# A nanobody against a Brachyspira peptidase A2 domain-containing protein

Target, a Brachyspira peptidase A2 domain-containing protein (possibly just one domain): MSIFNKNEQYHFAFRVEYNHIPVELKTKVLIKNKFGVEKEYDAIWDTGATNTAITHKVYQELNLKPIDSCKVRGVNSGIHTVDIVLIDISLSNKVNIKNVRAGVCDIGGCDMLIGMDIIKFGDLAISNKNNKTIFSFAIPPFDNPTDLLEKANKVNKNNGY

Starting nanobody: QVQLQESGGGLVQAGGSLRLSCAASGRTDSTNAMGWFRQAPGKEREFVATIGLMIEFTYYTDSVKGRFTISRDNAKNTVYLQMNSLKPDDTAVYYCAADDKDSPFSRKPEDYDYWGQGTQVTVSS

In silico complex, binder last:
Amino acid sequence: MSIFNKNEQYHFAFRVEYNHIPVELKTKVLIKNKFGVEKEYDAIWDTGATNTAITHKVYQELNLKPIDSCKVRGVNSGIHTVDIVLIDISLSNKVNIKNVRAGVCDIGGCDMLIGMDIIKFGDLAISNKNNKTIFSFAIPPFDNPTDLLEKANKVNKNNGY
Amino acid sequence: QVQLQESGGGLVQAGGSLRLSCAASGRTDSTNAMGWFRQAPGKEREFVATIGLMIEFTYYTDSVKGRFTISRDNAKNTVYLQMNSLKPDDTAVYYCAADDKDSPFSRKPEDYDYWGQGTQVTVSS
Repeated sequence: MSIFNKNEQYHFAFRVEYNHIPVELKTKVLIKNKFGVEKEYDAIWDTGATNTAITHKVYQELNLKPIDSCKVRGVNSGIHTVDIVLIDISLSNKVNIKNVRAGVCDIGGCDMLIGMDIIKFGDLAISNKNNKTIFSFAIPPFDNPTDLLEKANKVNKNNGY
Repeated sequence: QVQLQESGGGLVQAGGSLRLSCAASGRTDSTNAMGWFRQAPGKEREFVATIGLMIEFTYYTDSVKGRFTISRDNAKNTVYLQMNSLKPDDTAVYYCAADDKDSPFSRKPEDYDYWGQGTQVTVSS
């Protein structure tokens, strides 16, 4: 946060521009343990996940230690117990989230699943045009929300609908 | 589960400064934000300032912008409110509050789960 205008809220944000419309929103993420050891991983953003998860690979590579455990119900399975670890994550352009409680659970095709526990800290947007996706995320949320209904109504009215 | 203890209140002349402290203990890893509220006699408890613990943000009520600064120390368990250019209208009991990871950006007292006992700030003319 800058020393200038300290009473106005600063917003950190990043953008990823894909050259196609992806089926999964993947970004790079730095994951840092409590001792300051950090590594870069691939994360999938998933609004259908209540909680963030990391793989056992990440768990082992960062020498993480569980701080808790919880019971989770799988979609096609019964209740099972997963370890909970405490990590810091850094996304590009200084979008940083500290003290993330992540469950240790293998997820195919990526190192980390970013859930609503993180997404709720900001405004998330995807736009698909010309067969390309722009994904962006900003923290904290802006005061004036983006309202696609209002935008569509205005555009349609201006076009005679 | 989270215990909050305020300190630093007192009597000060208009134009003066005070620094309030709020020490947090217990299960502090369960909170997203800490902040300050105040209650003047005969008034509702009102929002003053909040600071993020998981992400970087600060919010201030309009009447204190430019005069008050919320901060936290490197130990992460203490939040400060530096109050400069104090006015008689700032006279109130100041309460420290913390959320329980449900409403990190709220400015409403009912969305904060943990409260300190309060510290009196009196600004004389």

The site combines a largely nonpolar patch (the target's Ile97, Phe121, Ile139, Pro140 and Pro141) with polar residues including Gln9, Lys98, Asn99, Arg101 and Lys120. All three CDRs reach it. Numbering runs sequentially along each chain rather than following an antibody scheme, and substitutions are always in the nanobody.

The structures are computed, so every effect on binding is a prediction rather than a measurement. Each mutant is built on the running best and compared with it, beginning with the starting nanobody.

## CDR2 along the target's strands and loops

Met54Ile/Asp99Asn changes a CDR2 methionine that rests against the target's Asn99 and Phe121 and shares a backbone hydrogen bond with Lys98. The nanobody's Asp99, in CDR3, has no consistent partner. The result is a large predicted loss, with no reliable docked structure. Branching near the backbone may suit position 54 poorly, but Asp99 could also matter for the shape of CDR3.

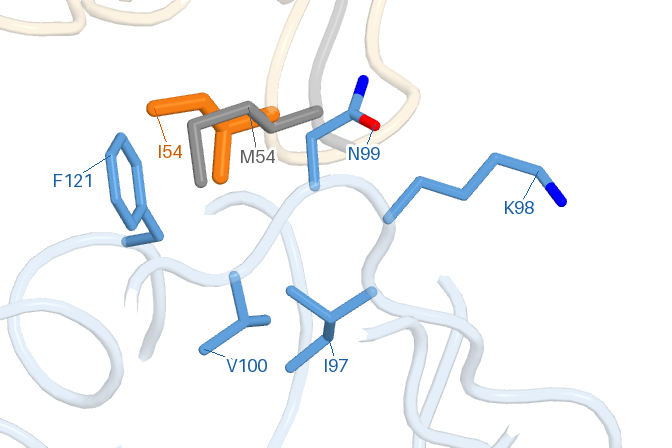
Met54Ile near the target's Lys98, Asn99 and Phe121, with the old side chain gray, the new one orange and target residues blue. In every panel, a dashed line is a polar contact in that particular model; only those that persist from model to model count as bonds in the text.

Phe57His/Tyr59Ala replaces CDR2 rings that lie against the target's Pro140 and Gln9, respectively. This mutant is predicted to bind far more weakly, and its placement is uncertain. Histidine is more polar and alanine much smaller, so lost packing at either position is plausible.

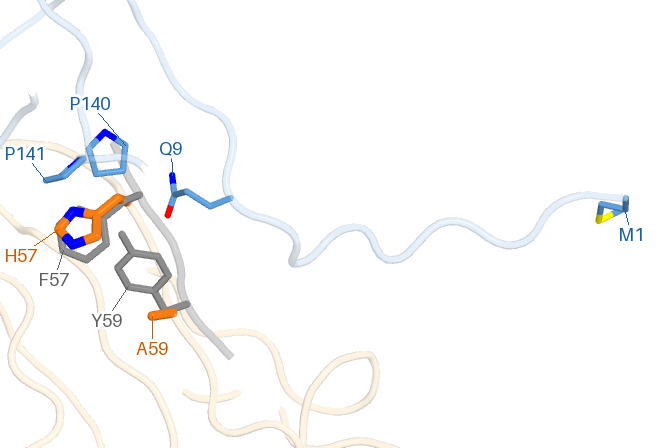
Phe57His/Tyr59Ala with the target's Gln9, Pro140 and Pro141.

## CDR1 at Arg101

Asp29Glu lengthens the acid that forms a salt bridge with the target's Arg101. A large predicted loss follows, leaving no dependable model of the complex. Since the charge is unchanged, the extra methylene probably upsets the geometry of the bridge or the loop.

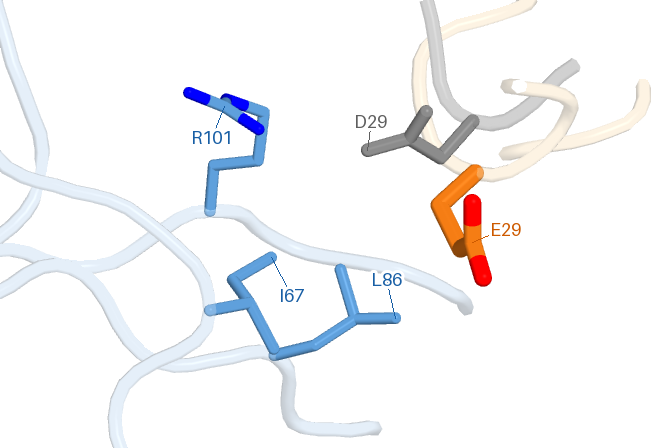
Asp29Glu beside the target's Ile67, Leu86 and Arg101.

## CDR2 and CDR3 around Phe121

Tyr59Lys/Pro104Glu puts charges in place of the tyrosine on the target's Gln9 and the CDR3 proline on its Phe121. The pair is predicted to bind more weakly. Lys59 forms a salt bridge with the target's Asp143, while Glu104 only grazes Lys120. The new bridge apparently cannot make up for the lost packing or the proline's rigidity.

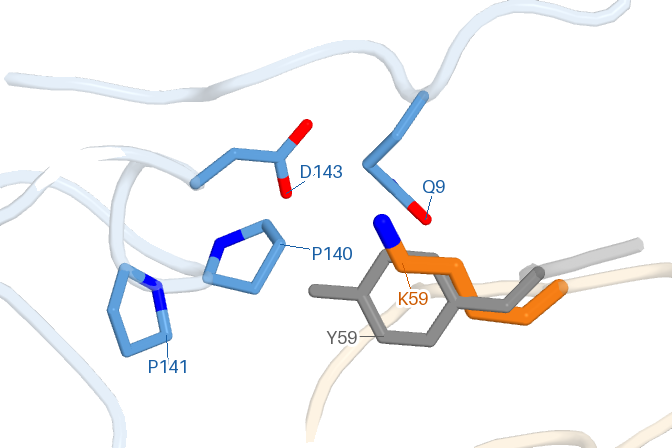
Tyr59Lys with the target's Gln9, Pro140 and Asp143.

Phe105Tyr adds a hydroxyl to the CDR3 ring that sits against the target's Phe121, Pro140 and Pro141. Predicted binding is essentially unchanged, and the substitution is not kept. Tyrosine preserves that packing and hydrogen-bonds to the Phe121 backbone. However, the nanobody's Ile55 loses touch with Pro140 and its Tyr60 with Asn7, which may cancel the benefit.

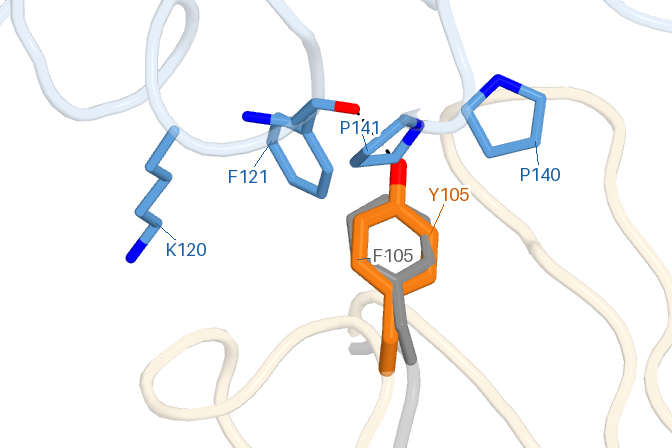
Phe105Tyr among the target's Phe121, Pro140 and Pro141.

Met54Lys changes only the methionine lying against the target's Asn99 and Phe121. It gives a predicted gain and becomes the running best. Lys54 keeps those contacts and the backbone bond to Lys98, then adds packing on Lys98 and a hydrogen bond to the Asn99 backbone. Its unbranched stem probably stands in for methionine while its tip supplies a donor.

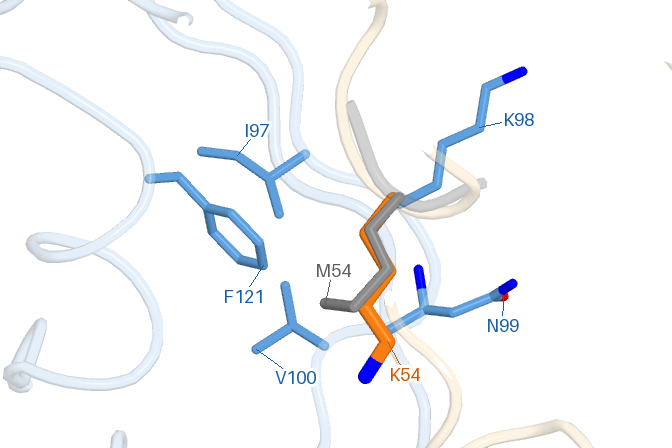
Met54Lys beside the target's Lys98, Asn99 and Phe121.

Asn32Val/Lys54Trp alters that lysine along with a CDR1 asparagine that also touches the target's Phe121. Here the predicted loss is large, and no convincing binding mode emerges. Tryptophan may be too bulky and cannot mimic lysine's flexible tip, though valine could share the blame.

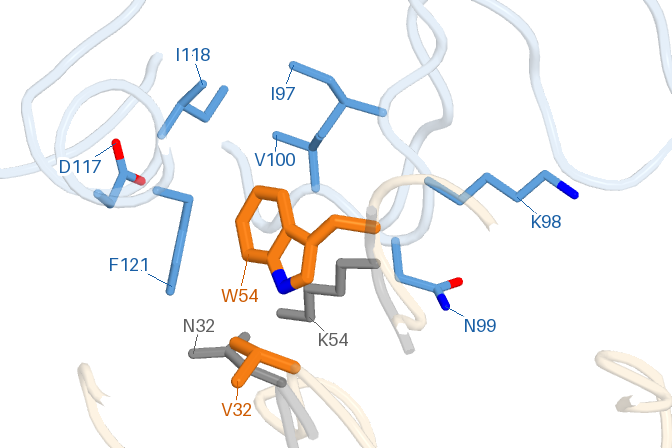
Asn32Val/Lys54Trp near the target's Lys98, Asn99 and Phe121.

Phe105Leu trades the ring on the target's Phe121, Pro140 and Pro141 for a smaller aliphatic group. It is predicted to bind more weakly. Leucine retains only Pro141, although the nanobody's Arg107 gains a salt bridge with the target's Asp143. Hydrophobicity alone seems insufficient to span this patch.

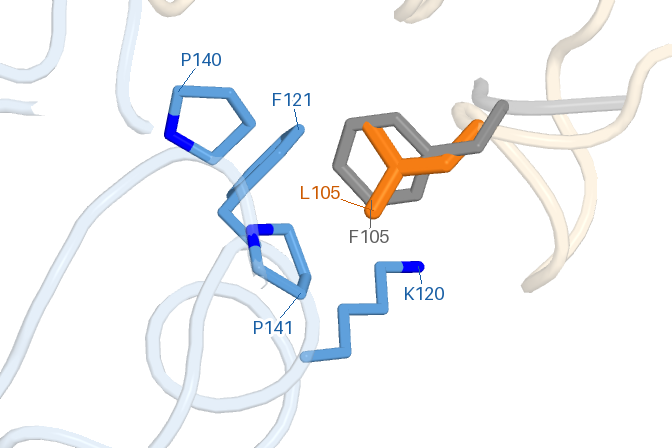
Phe105Leu with the target's Phe121, Pro140 and Pro141.

Phe105Gln puts a flexible amide in place of the same ring. This is also a predicted loss. Glutamine touches the target's Pro141 and hydrogen-bonds to its backbone, and the Arg107 bridge to Asp143 reappears. As with leucine, losing Phe121 and Pro140 is the likely cost.

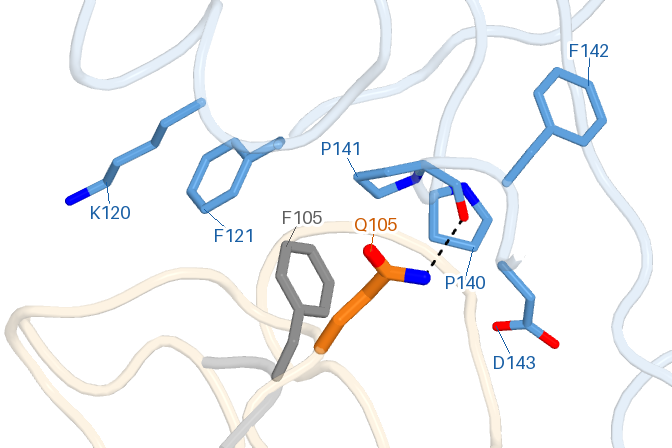
Phe105Gln near the target's Phe121, Pro141 and Asp143.

## Phe105 and the outer CDR1 and CDR2 contacts

Ser30Asp/Phe105Ile changes a CDR1 serine that brushes the target's Arg101, plus the ring on the Phe121 patch. The mutant is predicted to bind much more weakly and cannot be placed reliably. Isoleucine lacks the ring's flat face, and a new acid beside the nanobody's Asp29 might disturb CDR1. Their effects cannot be separated.

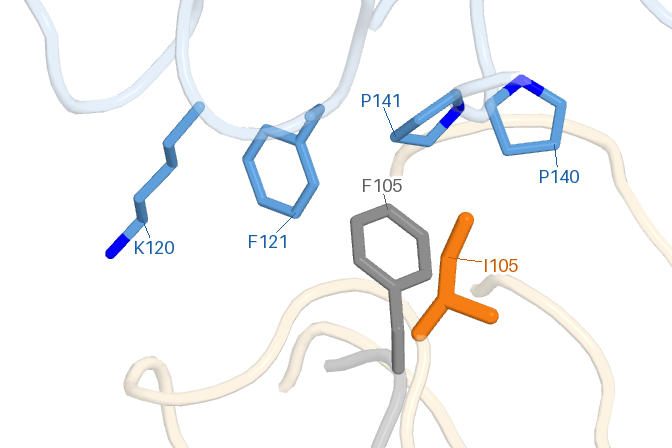
Phe105Ile with the target's Phe121, Pro140 and Pro141.

Asp29Leu/Phe105Trp enlarges that ring and replaces the aspartate that, in the running best, bridges to the target's Arg101 and touches Leu86. The outcome is a large predicted loss, with no trustworthy complex. Leucine cannot form the salt bridge, which might be explanation enough, so tryptophan's own effect stays unknown.

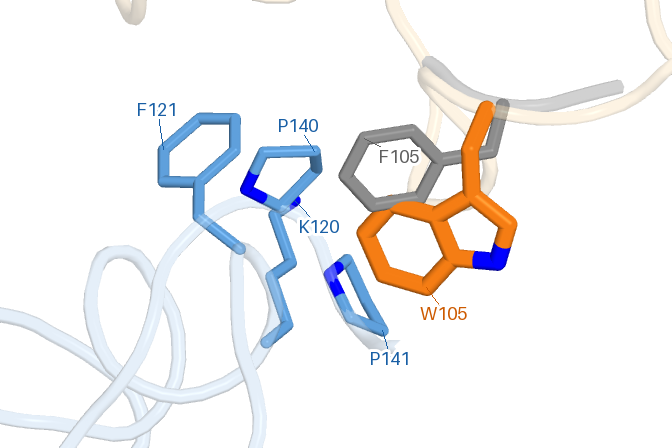
Phe105Trp among the target's Phe121, Pro140 and Pro141.

Thr58Lys/Phe105Gln again replaces the ring, now alongside a CDR2 threonine whose backbone hydrogen-bonds to the target's Gln9. Predicted binding is weaker. Lys58 keeps that bond, Gln105 packs only against Pro141, and Arg107 again pairs with the target's Asp143. The result resembles Phe105Gln alone, suggesting the missing ring is mainly responsible.

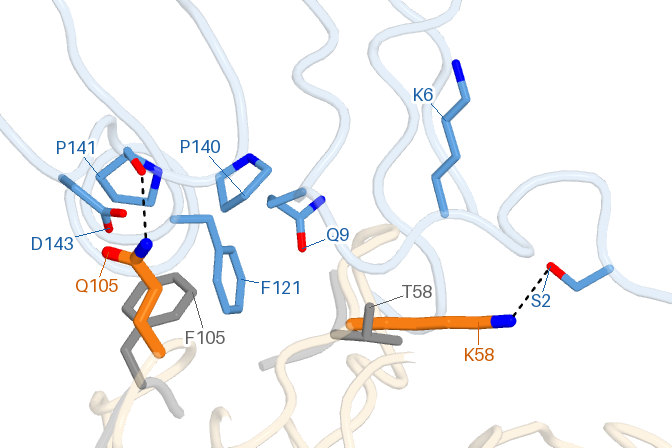
Thr58Lys/Phe105Gln with the target's Gln9, Pro141 and Asp143.

## The Arg101 edge and the Ile97 patch

Ser30Ala removes the hydroxyl from the serine skimming the target's Arg101. There is no appreciable predicted change, so the running best stands. Alanine makes similarly faint contact, implying that the hydroxyl contributes little.

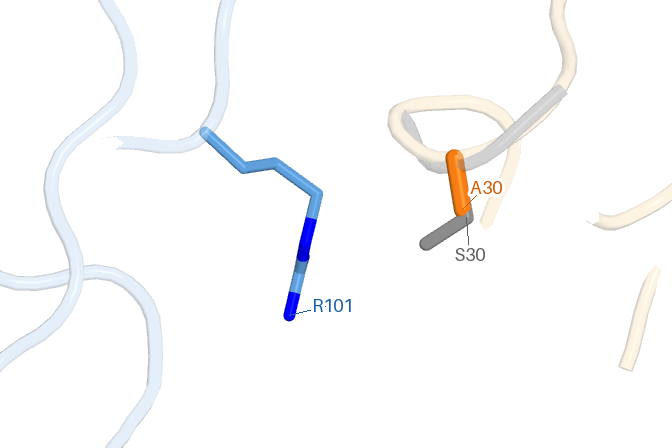
Ser30Ala beside the target's Arg101.

Asp29Glu/Ile55Asn lengthens the partner of the target's Arg101 and replaces a CDR2 isoleucine nestled against Ile97, Phe121, Ile139 and Pro140. It is predicted to bind far more weakly, without a credible docking arrangement. An amide should suit those nonpolar neighbors poorly, but Asp29Glu alone already caused a large predicted loss, so the cost of Ile55Asn is unresolved.

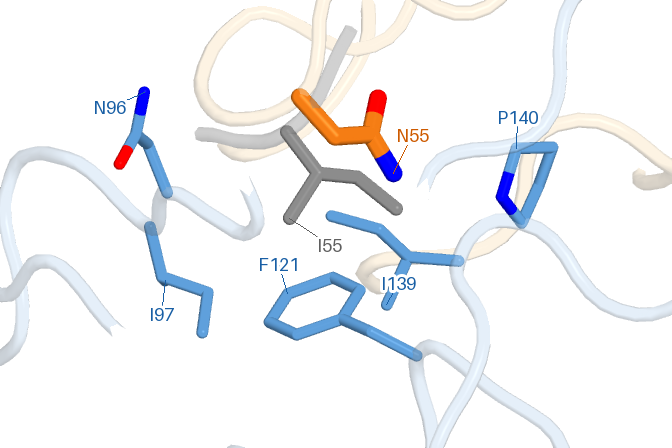
Ile55Asn, overlaid on the earlier design's pose, with the target's Ile97, Phe121, Ile139 and Pro140.

Arg27Lys/Ser30Ile changes a CDR1 arginine with no persistent contact in the running best, and the serine at the edge of the target's Arg101. The mutant is predicted to bind more tightly, and both substitutions are kept. Lys27 forms a salt bridge with the target's Asp68, despite lying near the similarly charged Arg101. Ile30 packs against Arg101, plausibly reaching where serine and alanine fall short. Either or both could account for the gain.

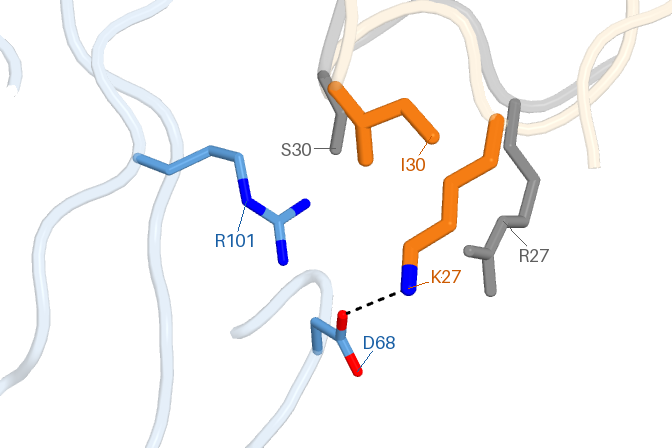
Arg27Lys/Ser30Ile with the target's Asp68 and Arg101.

## What the predictions favor

The overall best is Arg27Lys/Ser30Ile/Met54Lys, a large predicted gain over the start, with an interface modelled at moderate confidence.

Final nanobody: QVQLQESGGGLVQAGGSLRLSCAASGKTDITNAMGWFRQAPGKEREFVATIGLKIEFTYYTDSVKGRFTISRDNAKNTVYLQMNSLKPDDTAVYYCAADDKDSPFSRKPEDYDYWGQGTQVTVSS

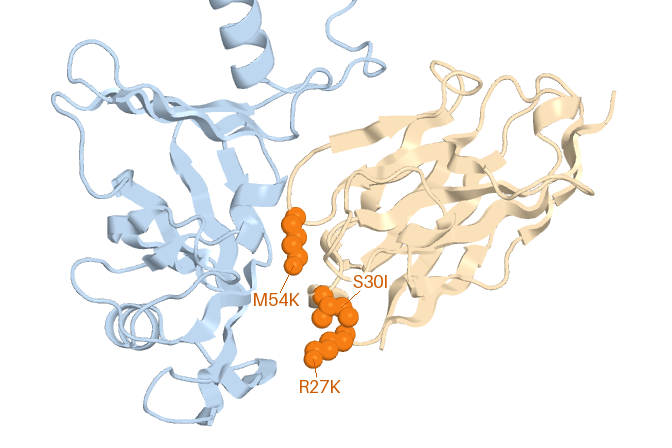
The final complex, with the target pale blue, the nanobody pale orange and side chains that differ from the start as orange spheres.

The predictions favor phenylalanine or tyrosine at nanobody position 105, spanning the target's Phe121, Pro140 and Pro141. Position 54 suits lysine, which can both pack and donate a hydrogen bond to the target's Asn99 backbone. Position 29 favors the short acid, aspartate, opposite Arg101. Beside it, Lys27 and Ile30 are favored as a pair, engaging Asp68 and Arg101.

The nanobody's Asn32, Ile55, Phe57, Tyr59 and Pro104 provide further packing and look worth keeping, although each was changed only alongside another residue. The models argue against lengthening Asp29, replacing the ring at 105 with a non-aromatic side chain, or giving up packing around Phe121 for a salt bridge to the target's Asp143.